# Tuning a nanobody against the copper chaperone PCu(A)C

The starting design is a 112-residue nanobody that meets the bacterial copper chaperone PCu(A)C with all three of its binding loops, or CDRs. All structures and binding effects here are computed estimates that await experimental testing.

Target sequence: MKRLSFFLIFFSLIASGNANAHIEVSNSWARLIPNGMGALFLEIQNSHSEPDILIKASSPNAKSVMIHKTERKNNITSMQHLMKGINIPANGNISLKPGSYHIMLSGLDKSLELGDKIEVTLEFNKNKSITVQPVLKIKPPIYN

Starting nanobody: EVQLVESGGGLVQAGGSLRLSCVASGIDVEKNYLAWYRQPPGNERDWVATIFDDSLKYADSVKGRFTVSRDNAKNTLYLQMNSLEPEDTATYYCWDIIGGIWGQGTLVTVSS

Here is the predicted structure of the unmutated complex.
Amino acid sequence: MKRLSFFLIFFSLIASGNANAHIEVSNSWARLIPNGMGALFLEIQNSHSEPDILIKASSPNAKSVMIHKTERKNNITSMQHLMKGINIPANGNISLKPGSYHIMLSGLDKSLELGDKIEVTLEFNKNKSITVQPVLKIKPPIYN
Amino acid sequence: EVQLVESGGGLVQAGGSLRLSCVASGIDVEKNYLAWYRQPPGNERDWVATIFDDSLKYADSVKGRFTVSRDNAKNTLYLQMNSLEPEDTATYYCWDIIGGIWGQGTLVTVSS
């Protein structure tokens, strides 16, 4: 007589340790400015059903990192430092590009040259931080 | 649309002075980051000076001879160039740092 033993296989779905699966950052690059400055541009996609905030950014390559908004008033463009960060809409995106938002880097290492990569960490209110390695350029990347 | 128009270039003797203007439209020179660059004949563009917030920065080669200023009422950036040398011969450009917009340039020729 063969005993039929049913082995119950418990499949445990281990959730990814990456809580940032709903926030994606792409197309990061930085305009290198002589005098140790840089302007960082990138795309943020929020696939989450709830909004988030990019509250700040930091870099080991810079002494200061500040979030700026480009404002247009009476067809005149000017910049404003955003102390409270950038709202990221639910199921939406935000482009950090010339004419909208950018991240200003100050006190960059003098040894940095065009084509080098720097490290920038983006801190969100609800999601885990995301680190990007933008390339230092004068012009935007060819393929966006 | 942002536009930058440089003027005031010309032929000047060594030791002379020249003032360049960069008239901006579509951008507020008071509240944006602007720079002067120059391109010597047969060479790449070189940084000359940057104005951001209330800070002025100069390349070592022009420090003490060149001065950047603004006239906010005319929405104009200036480059005062004193004690000019033949090595200062170049096309001079105004640059909107964040927007990435260049002017058309103005030629400065310094003869010995």

Residues are numbered sequentially along each chain, not by an antibody scheme. In CDR1, the binder's Gly26, Asp28, Lys31 and Asn32 hydrogen-bond to a target strand at Thr77 and Met79, while its Tyr33 rests on the target's Met37, Met79 and Met104. From CDR2, Phe52 meets the target's Met37 and Lys57 its Asn35. In CDR3, Trp95 lies against the target's Arg31, to which the backbones of Ile97 and Ile98 form hydrogen bonds. Framework Trp47 covers the target's Pro34 and Asn35.

Each round makes swaps in the best design so far and is compared with it.

## Round 1: I98L + G100N

With I98L + G100N in CDR3, the nanobody is predicted to bind far worse. The binder's Ile98 normally touches the target's Met79, His102 and Met104, while its Gly100 only grazes target Arg31. The variant cannot be placed reliably, so its contacts are unknown, and neither swap can be singled out.

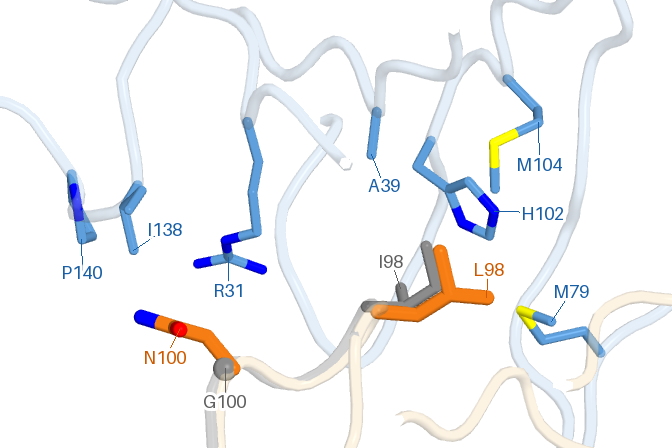
I98L + G100N laid onto the earlier design's pose near target Arg31, Met79, His102 and Met104, with old side chains gray, new ones orange and target residues blue. Dashes in these pictures mark polar contacts in a single prediction; only those that persist from model to model count as bonds in the text.

## Round 2: Y33F

The CDR1 swap Y33F outperforms the starting design in silico. The binder's Phe33 keeps tyrosine's contacts with the target's Met37, Met79 and Met104 and adds target Ile33. Binder Phe52 now reaches Met104 too. Only a hydroxyl has been removed, which suggests that this oily patch prefers a ring with no polar group to bury. Y33F is kept.

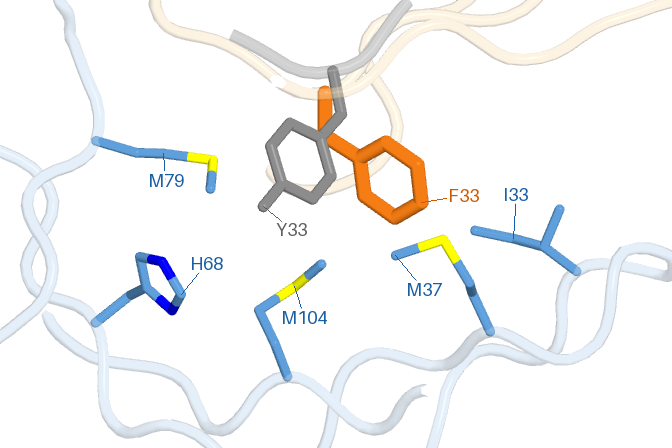
Y33F among the target's Ile33, Met37, His68, Met79 and Met104.

## Round 3: I97Q

Computed binding goes down with I97Q in CDR3. The binder's Ile97 lies against the target's Ile33 and bonds to target Arg31 through its backbone. Glutamine gives no dependable model of the complex, but a polar amide is plausibly a poor partner for isoleucine.

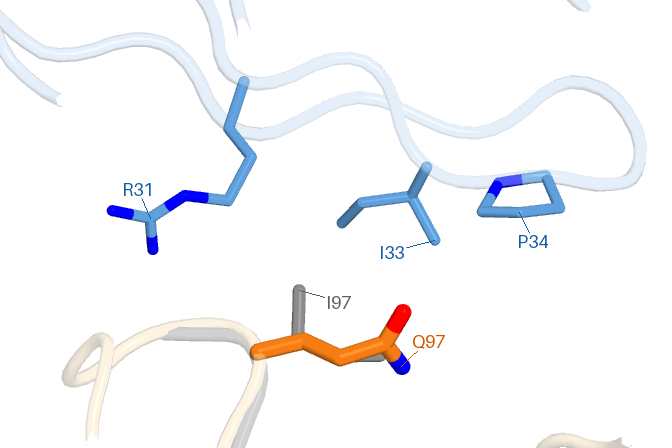
I97Q beside the target's Arg31, Ile33 and Pro34.

## Round 4: K57Y + I97V

The pair K57Y + I97V, in CDR2 and CDR3, is predicted to bind more tightly. The binder's Tyr57 touches the target's Asn35, as lysine did, and extends to target Met37. Binder Val97 preserves isoleucine's contacts with target Arg31 and Ile33. A ring against methionine could explain the gain, although the swaps are not tested separately. Both are carried forward.

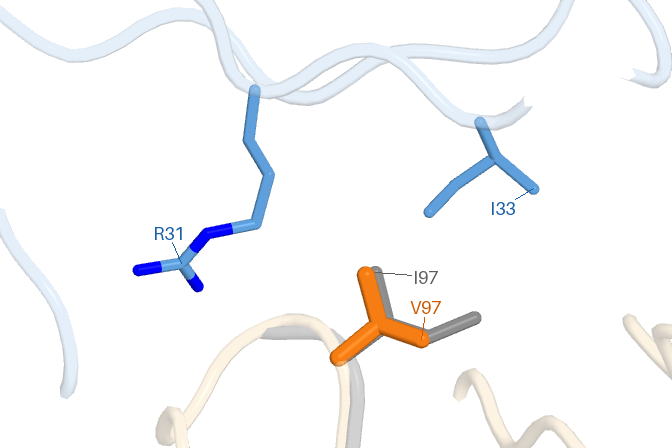
I97V next to the target's Arg31 and Ile33.

## Round 5: I98K + G99V

Changing CDR3 with I98K + G99V sends computed binding sharply down. Beforehand, the binder's Ile98 touches target His102 and its Gly99 brushes target Pro98; afterward, the nanobody's position is uncertain. Burying lysine's charge could be costly, but the valine may also contribute.

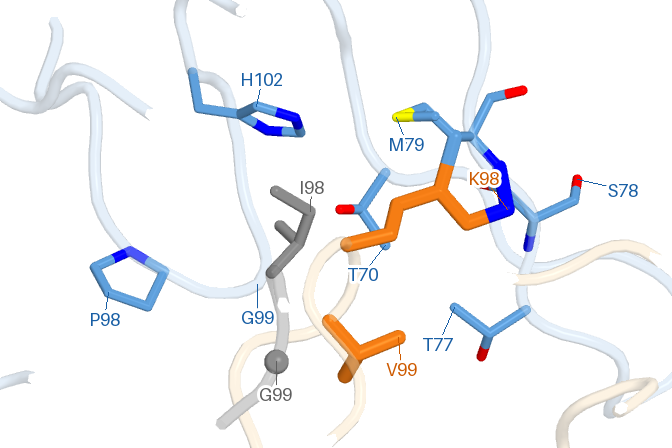
I98K + G99V near the target's Thr77, Met79, Pro98 and His102.

## Round 6: G26N

G26N, in CDR1, leaves predicted binding essentially unchanged. The binder's Asn26 retains glycine's backbone hydrogen bonds to target Thr77, and also touches and hydrogen-bonds to Asn75 in a target loop. The new bond may merely replace one with water. Glycine stays.

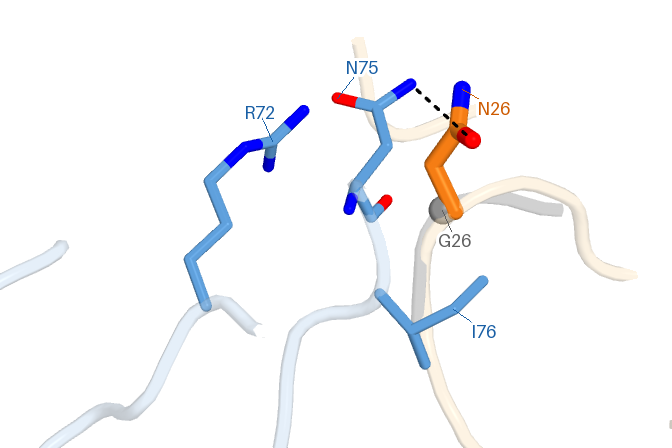
G26N alongside the target's Arg72, Asn75 and Ile76.

## Round 7: I98F

On its own, I98F ranks far lower than the best design so far. The binder's Ile98 bonds to target Arg31 through its backbone and leans on target His102, whereas the phenylalanine variant finds no trustworthy placement. A rigid ring may be too bulky here.

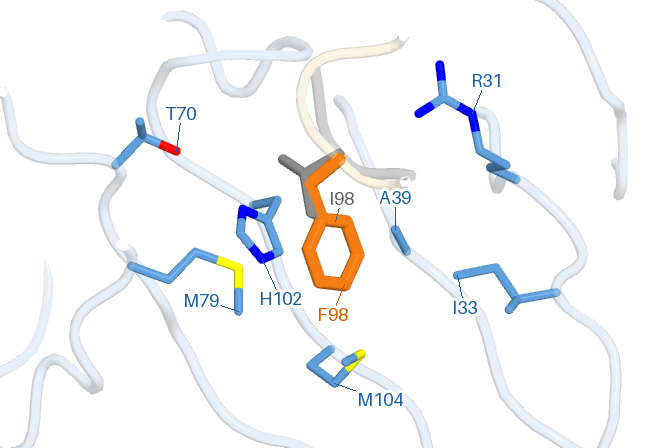
I98F with the target's Arg31, Met79, His102 and Met104.

## Round 8: N32S + G99L

Computed binding goes up with N32S + G99L, in CDR1 and CDR3. The binder's Ser32 gives up asparagine's hydrogen bond to the backbone of target Thr77 and its contact with Ser78, and only skims the strand. Meanwhile binder Leu99 settles against Thr77, where glycine merely brushed target Pro98. The added nonpolar contact may outweigh the lost bond, though the credit belongs to the pair. Both swaps are kept.

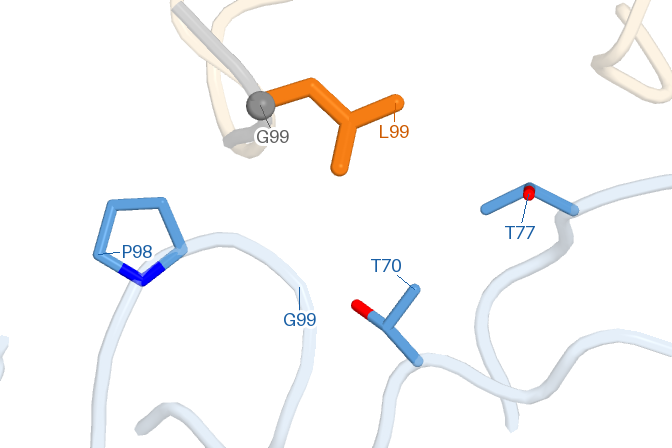
G99L near the target's Thr70, Thr77, Pro98 and Gly99.

## Round 9: F33Y + Y57L

F33Y + Y57L, in CDR1 and CDR2, underperforms badly in silico. The binder's Tyr33 trades target Met79 for His68, and its Leu57 keeps target Asn35 but loses Met37. Binder Phe52 also leaves the target's Met79 and Met104. Coverage of the methionine patch thins, perhaps through both swaps.

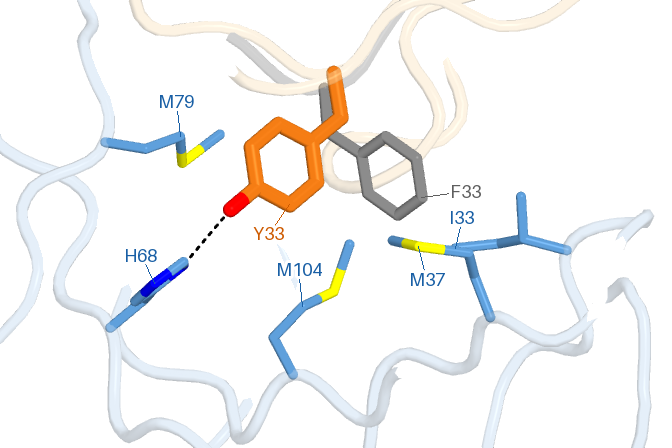
F33Y amid the target's Ile33, Met37, His68, Met79 and Met104.

## Round 10: I98F

Tried again, now beside the binder's Leu99, I98F is predicted to bind much more weakly. The ring keeps isoleucine's contacts with target Arg31, Met79 and His102 and adds target Phe41, Thr70, Pro98 and Gly99. These extra contacts do not explain the drop, unless they reflect crowding.

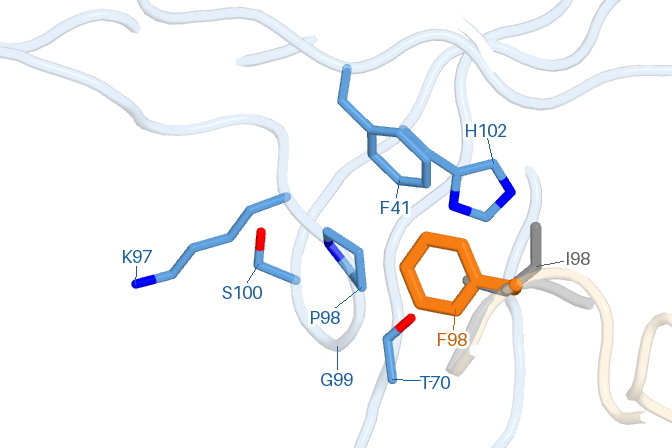
I98F facing the target's Phe41, Thr70, Pro98, Gly99 and His102.

## Round 11: I27Q + V97Y

The combination I27Q + V97Y, in CDR1 and CDR3, ranks much lower. The binder's Gln27 makes fuller contact with target Thr77 than isoleucine did. Binder Tyr97 keeps the backbone bond to target Arg31 and the contact with Ile33, but shifts its packing from Arg31 to Pro34. The binder's Trp47 and Trp95 both lose target Ile33, so the large ring may be displacing its neighbors.

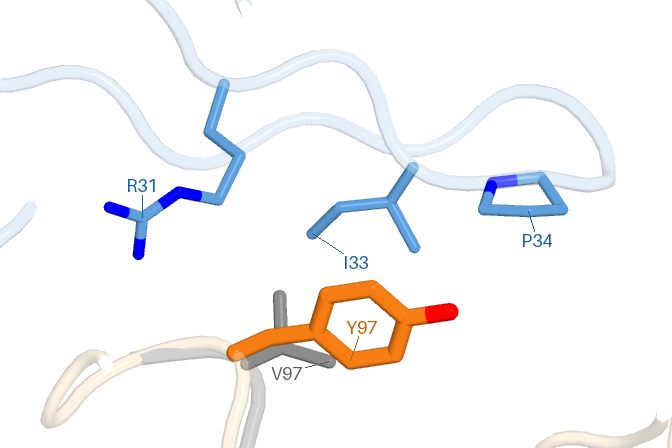
V97Y beside the target's Arg31, Ile33 and Pro34.

## Round 12: I98M + G100L

With I98M + G100L in CDR3, computed binding falls steeply. The binder's Met98 adds contacts with the target's Ala39, Phe41 and Met104, and its backbone bonds to target Gly99 instead of Arg31. Binder Leu100 presses on target Arg31 and Pro98, yet binder Trp95 loses Arg31 and Ile33, and Trp47 also leaves Ile33. The new contacts seem to cost more useful ones.

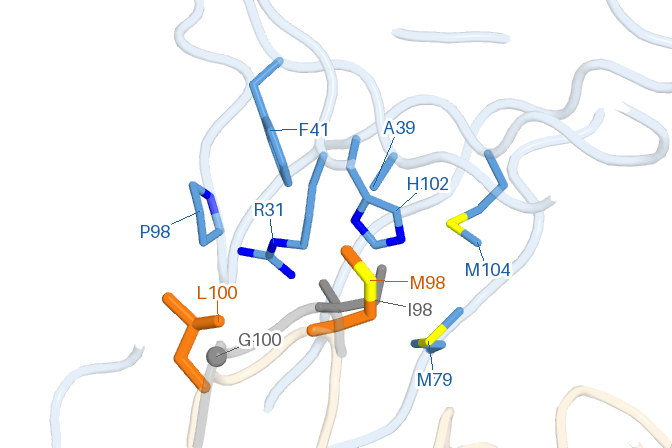
I98M + G100L among the target's Arg31, Phe41, Met79, Pro98 and His102.

## Round 13: D28N + F33I

The CDR1 pair D28N + F33I is predicted to bind far worse. The binder's Asn28 preserves the backbone bond to target Thr77. Binder Ile33 still meets the target's Met79 and Met104 but misses Met37, and binder Trp95 loses the target's Ile33. The shorter side chain is the likelier cause, though it is not isolated.

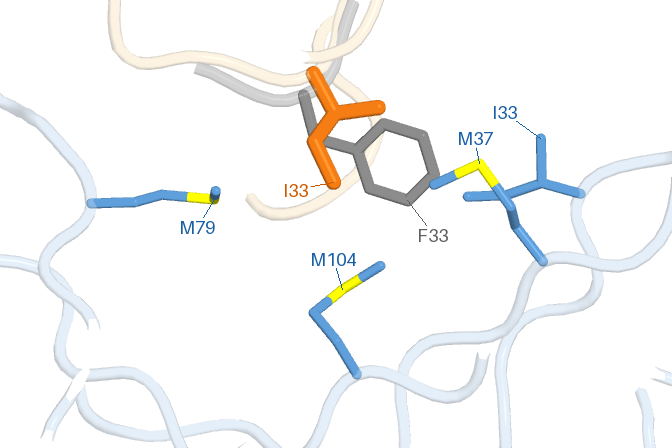
F33I against the target's Ile33, Met37, Met79 and Met104.

## Round 14: I27L + I98Q

I27L + I98Q, in CDR1 and CDR3, ranks about level with the best design so far. The binder's Leu27 sits more fully against target Thr77. Binder Gln98 retains isoleucine's contacts and hydrogen-bonds to the target's Thr70 and His102 and the backbone of its Lys97 and Gly99. Those partners may just repay the cost of taking an amide out of water. Neither swap is adopted.

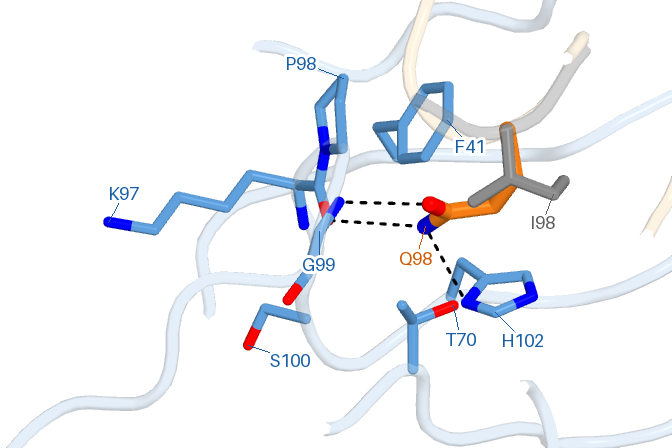
I98Q near the target's Thr70, Lys97, Gly99 and His102.

## Round 15: F33L + G100I

Predicted binding weakens with F33L + G100I, in CDR1 and CDR3. The binder's Leu33 still reaches all of the methionine patch, plus target Ile33, and binder Ile100 meets target Arg31 and Pro98. However, binder Trp95 loses target Ile33, and binder Ile98 loses its backbone bond to Arg31. Either swap could have unsettled CDR3.

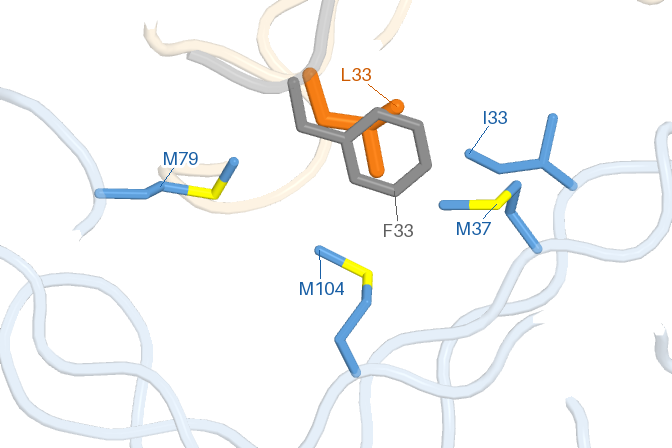
F33L among the target's Ile33, Met37, Met79 and Met104.

## Round 16: V97D

The single CDR3 swap V97D ranks far lower. The binder's Asp97 keeps the backbone bond to target Arg31 but forms no salt bridge with it, and its charged side chain lies against the target's Ile33. The binder's Trp47 and Trp95 lose that isoleucine, and Trp95 loses Arg31 as well. As with glutamine, polarity appears to suit this spot poorly.

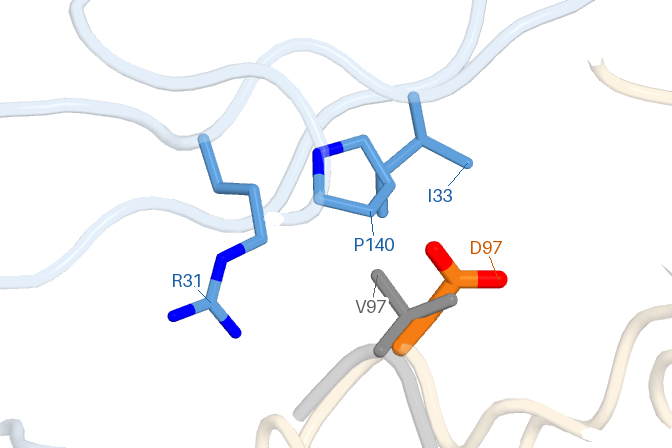
V97D with the target's Arg31, Ile33 and Pro140.

## Round 17: F33Y

Made alone, F33Y is predicted to bind much more weakly. The binder's Tyr33 holds on to target Met104 but loses Met37 and Met79. Binder Phe52 also loses Met79, and both Trp47 and Trp95 leave target Ile33. The hydroxyl is thus enough for a large drop, so the result of round 9 need not be due to Y57L.

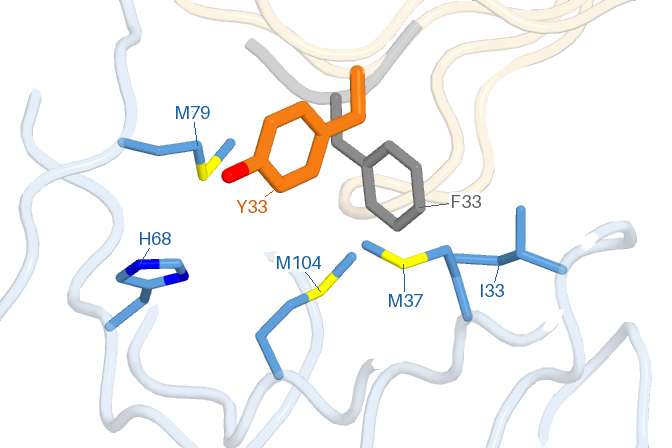
F33Y near the target's Ile33, Met37, His68, Met79 and Met104.

## Round 18: G100P

G100P, in CDR3, outperforms the best design so far in silico. The binder's Pro100 rests against target Arg31, which glycine only grazed, while binder Gly26 loses a hydrogen bond to target Thr77. Leucine and isoleucine also reached Arg31 in lower-ranking pairs, so proline's advantage may lie in its compact ring and stiffer backbone. The swap is kept.

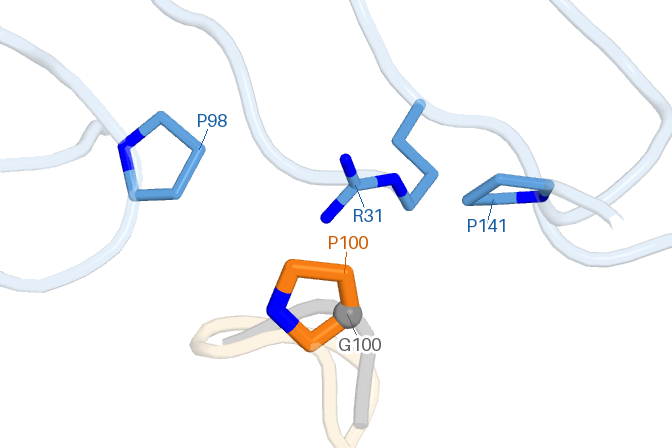
G100P with the target's Arg31, Pro98 and Pro141.

## The resulting design

The best design overall carries N32S + Y33F + K57Y + I97V + G99L + G100P. It has a confidently modelled interface and is predicted to bind far better than the starting design.

Final nanobody: EVQLVESGGGLVQAGGSLRLSCVASGIDVEKSFLAWYRQPPGNERDWVATIFDDSLYYADSVKGRFTVSRDNAKNTLYLQMNSLEPEDTATYYCWDVILPIWGQGTLVTVSS

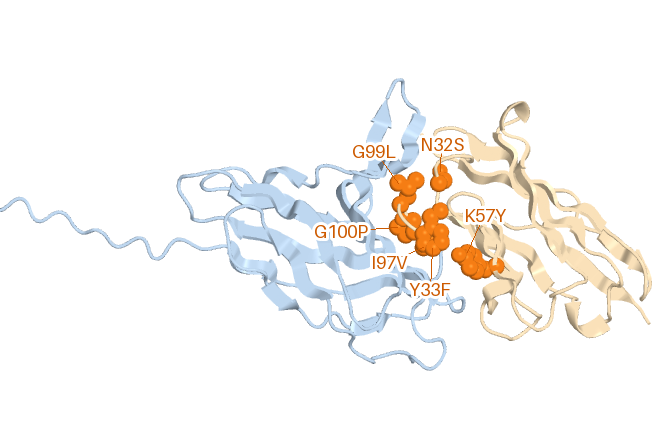
The whole final complex, with the target pale blue, the binder pale orange and side chains that differ from the start as orange spheres.

## What this target wants from a binder

The predictions favor nonpolar cover for the target's Ile33, Met37, Met79 and Met104. Phenylalanine suits binder position 33, supported by Phe52 and Tyr57. Tyrosine at 33 is disfavored, and pairs containing leucine or isoleucine there also rank lower.

Beside target Arg31 and Ile33, the models favor a compact hydrophobic residue at binder position 97, valine or isoleucine, rather than glutamine or aspartate. The binder's Trp47 and Trp95 should stay against target Ile33, since many lower-ranking variants lose one or both of these contacts.

At binder position 98, isoleucine is the safest predicted choice: phenylalanine is strongly disfavored, and only glutamine, paired with I27L, holds level. Proline is favored at 100, as is leucine at 99 together with Ser32.

Finally, the modelled interface keeps backbone hydrogen bonds from the binder's Gly26, Asp28 and Lys31 to the target's Thr77 and Met79. Extra side-chain hydrogen bonds bring no clear predicted gain, and added bulk that disturbs existing packing is best avoided.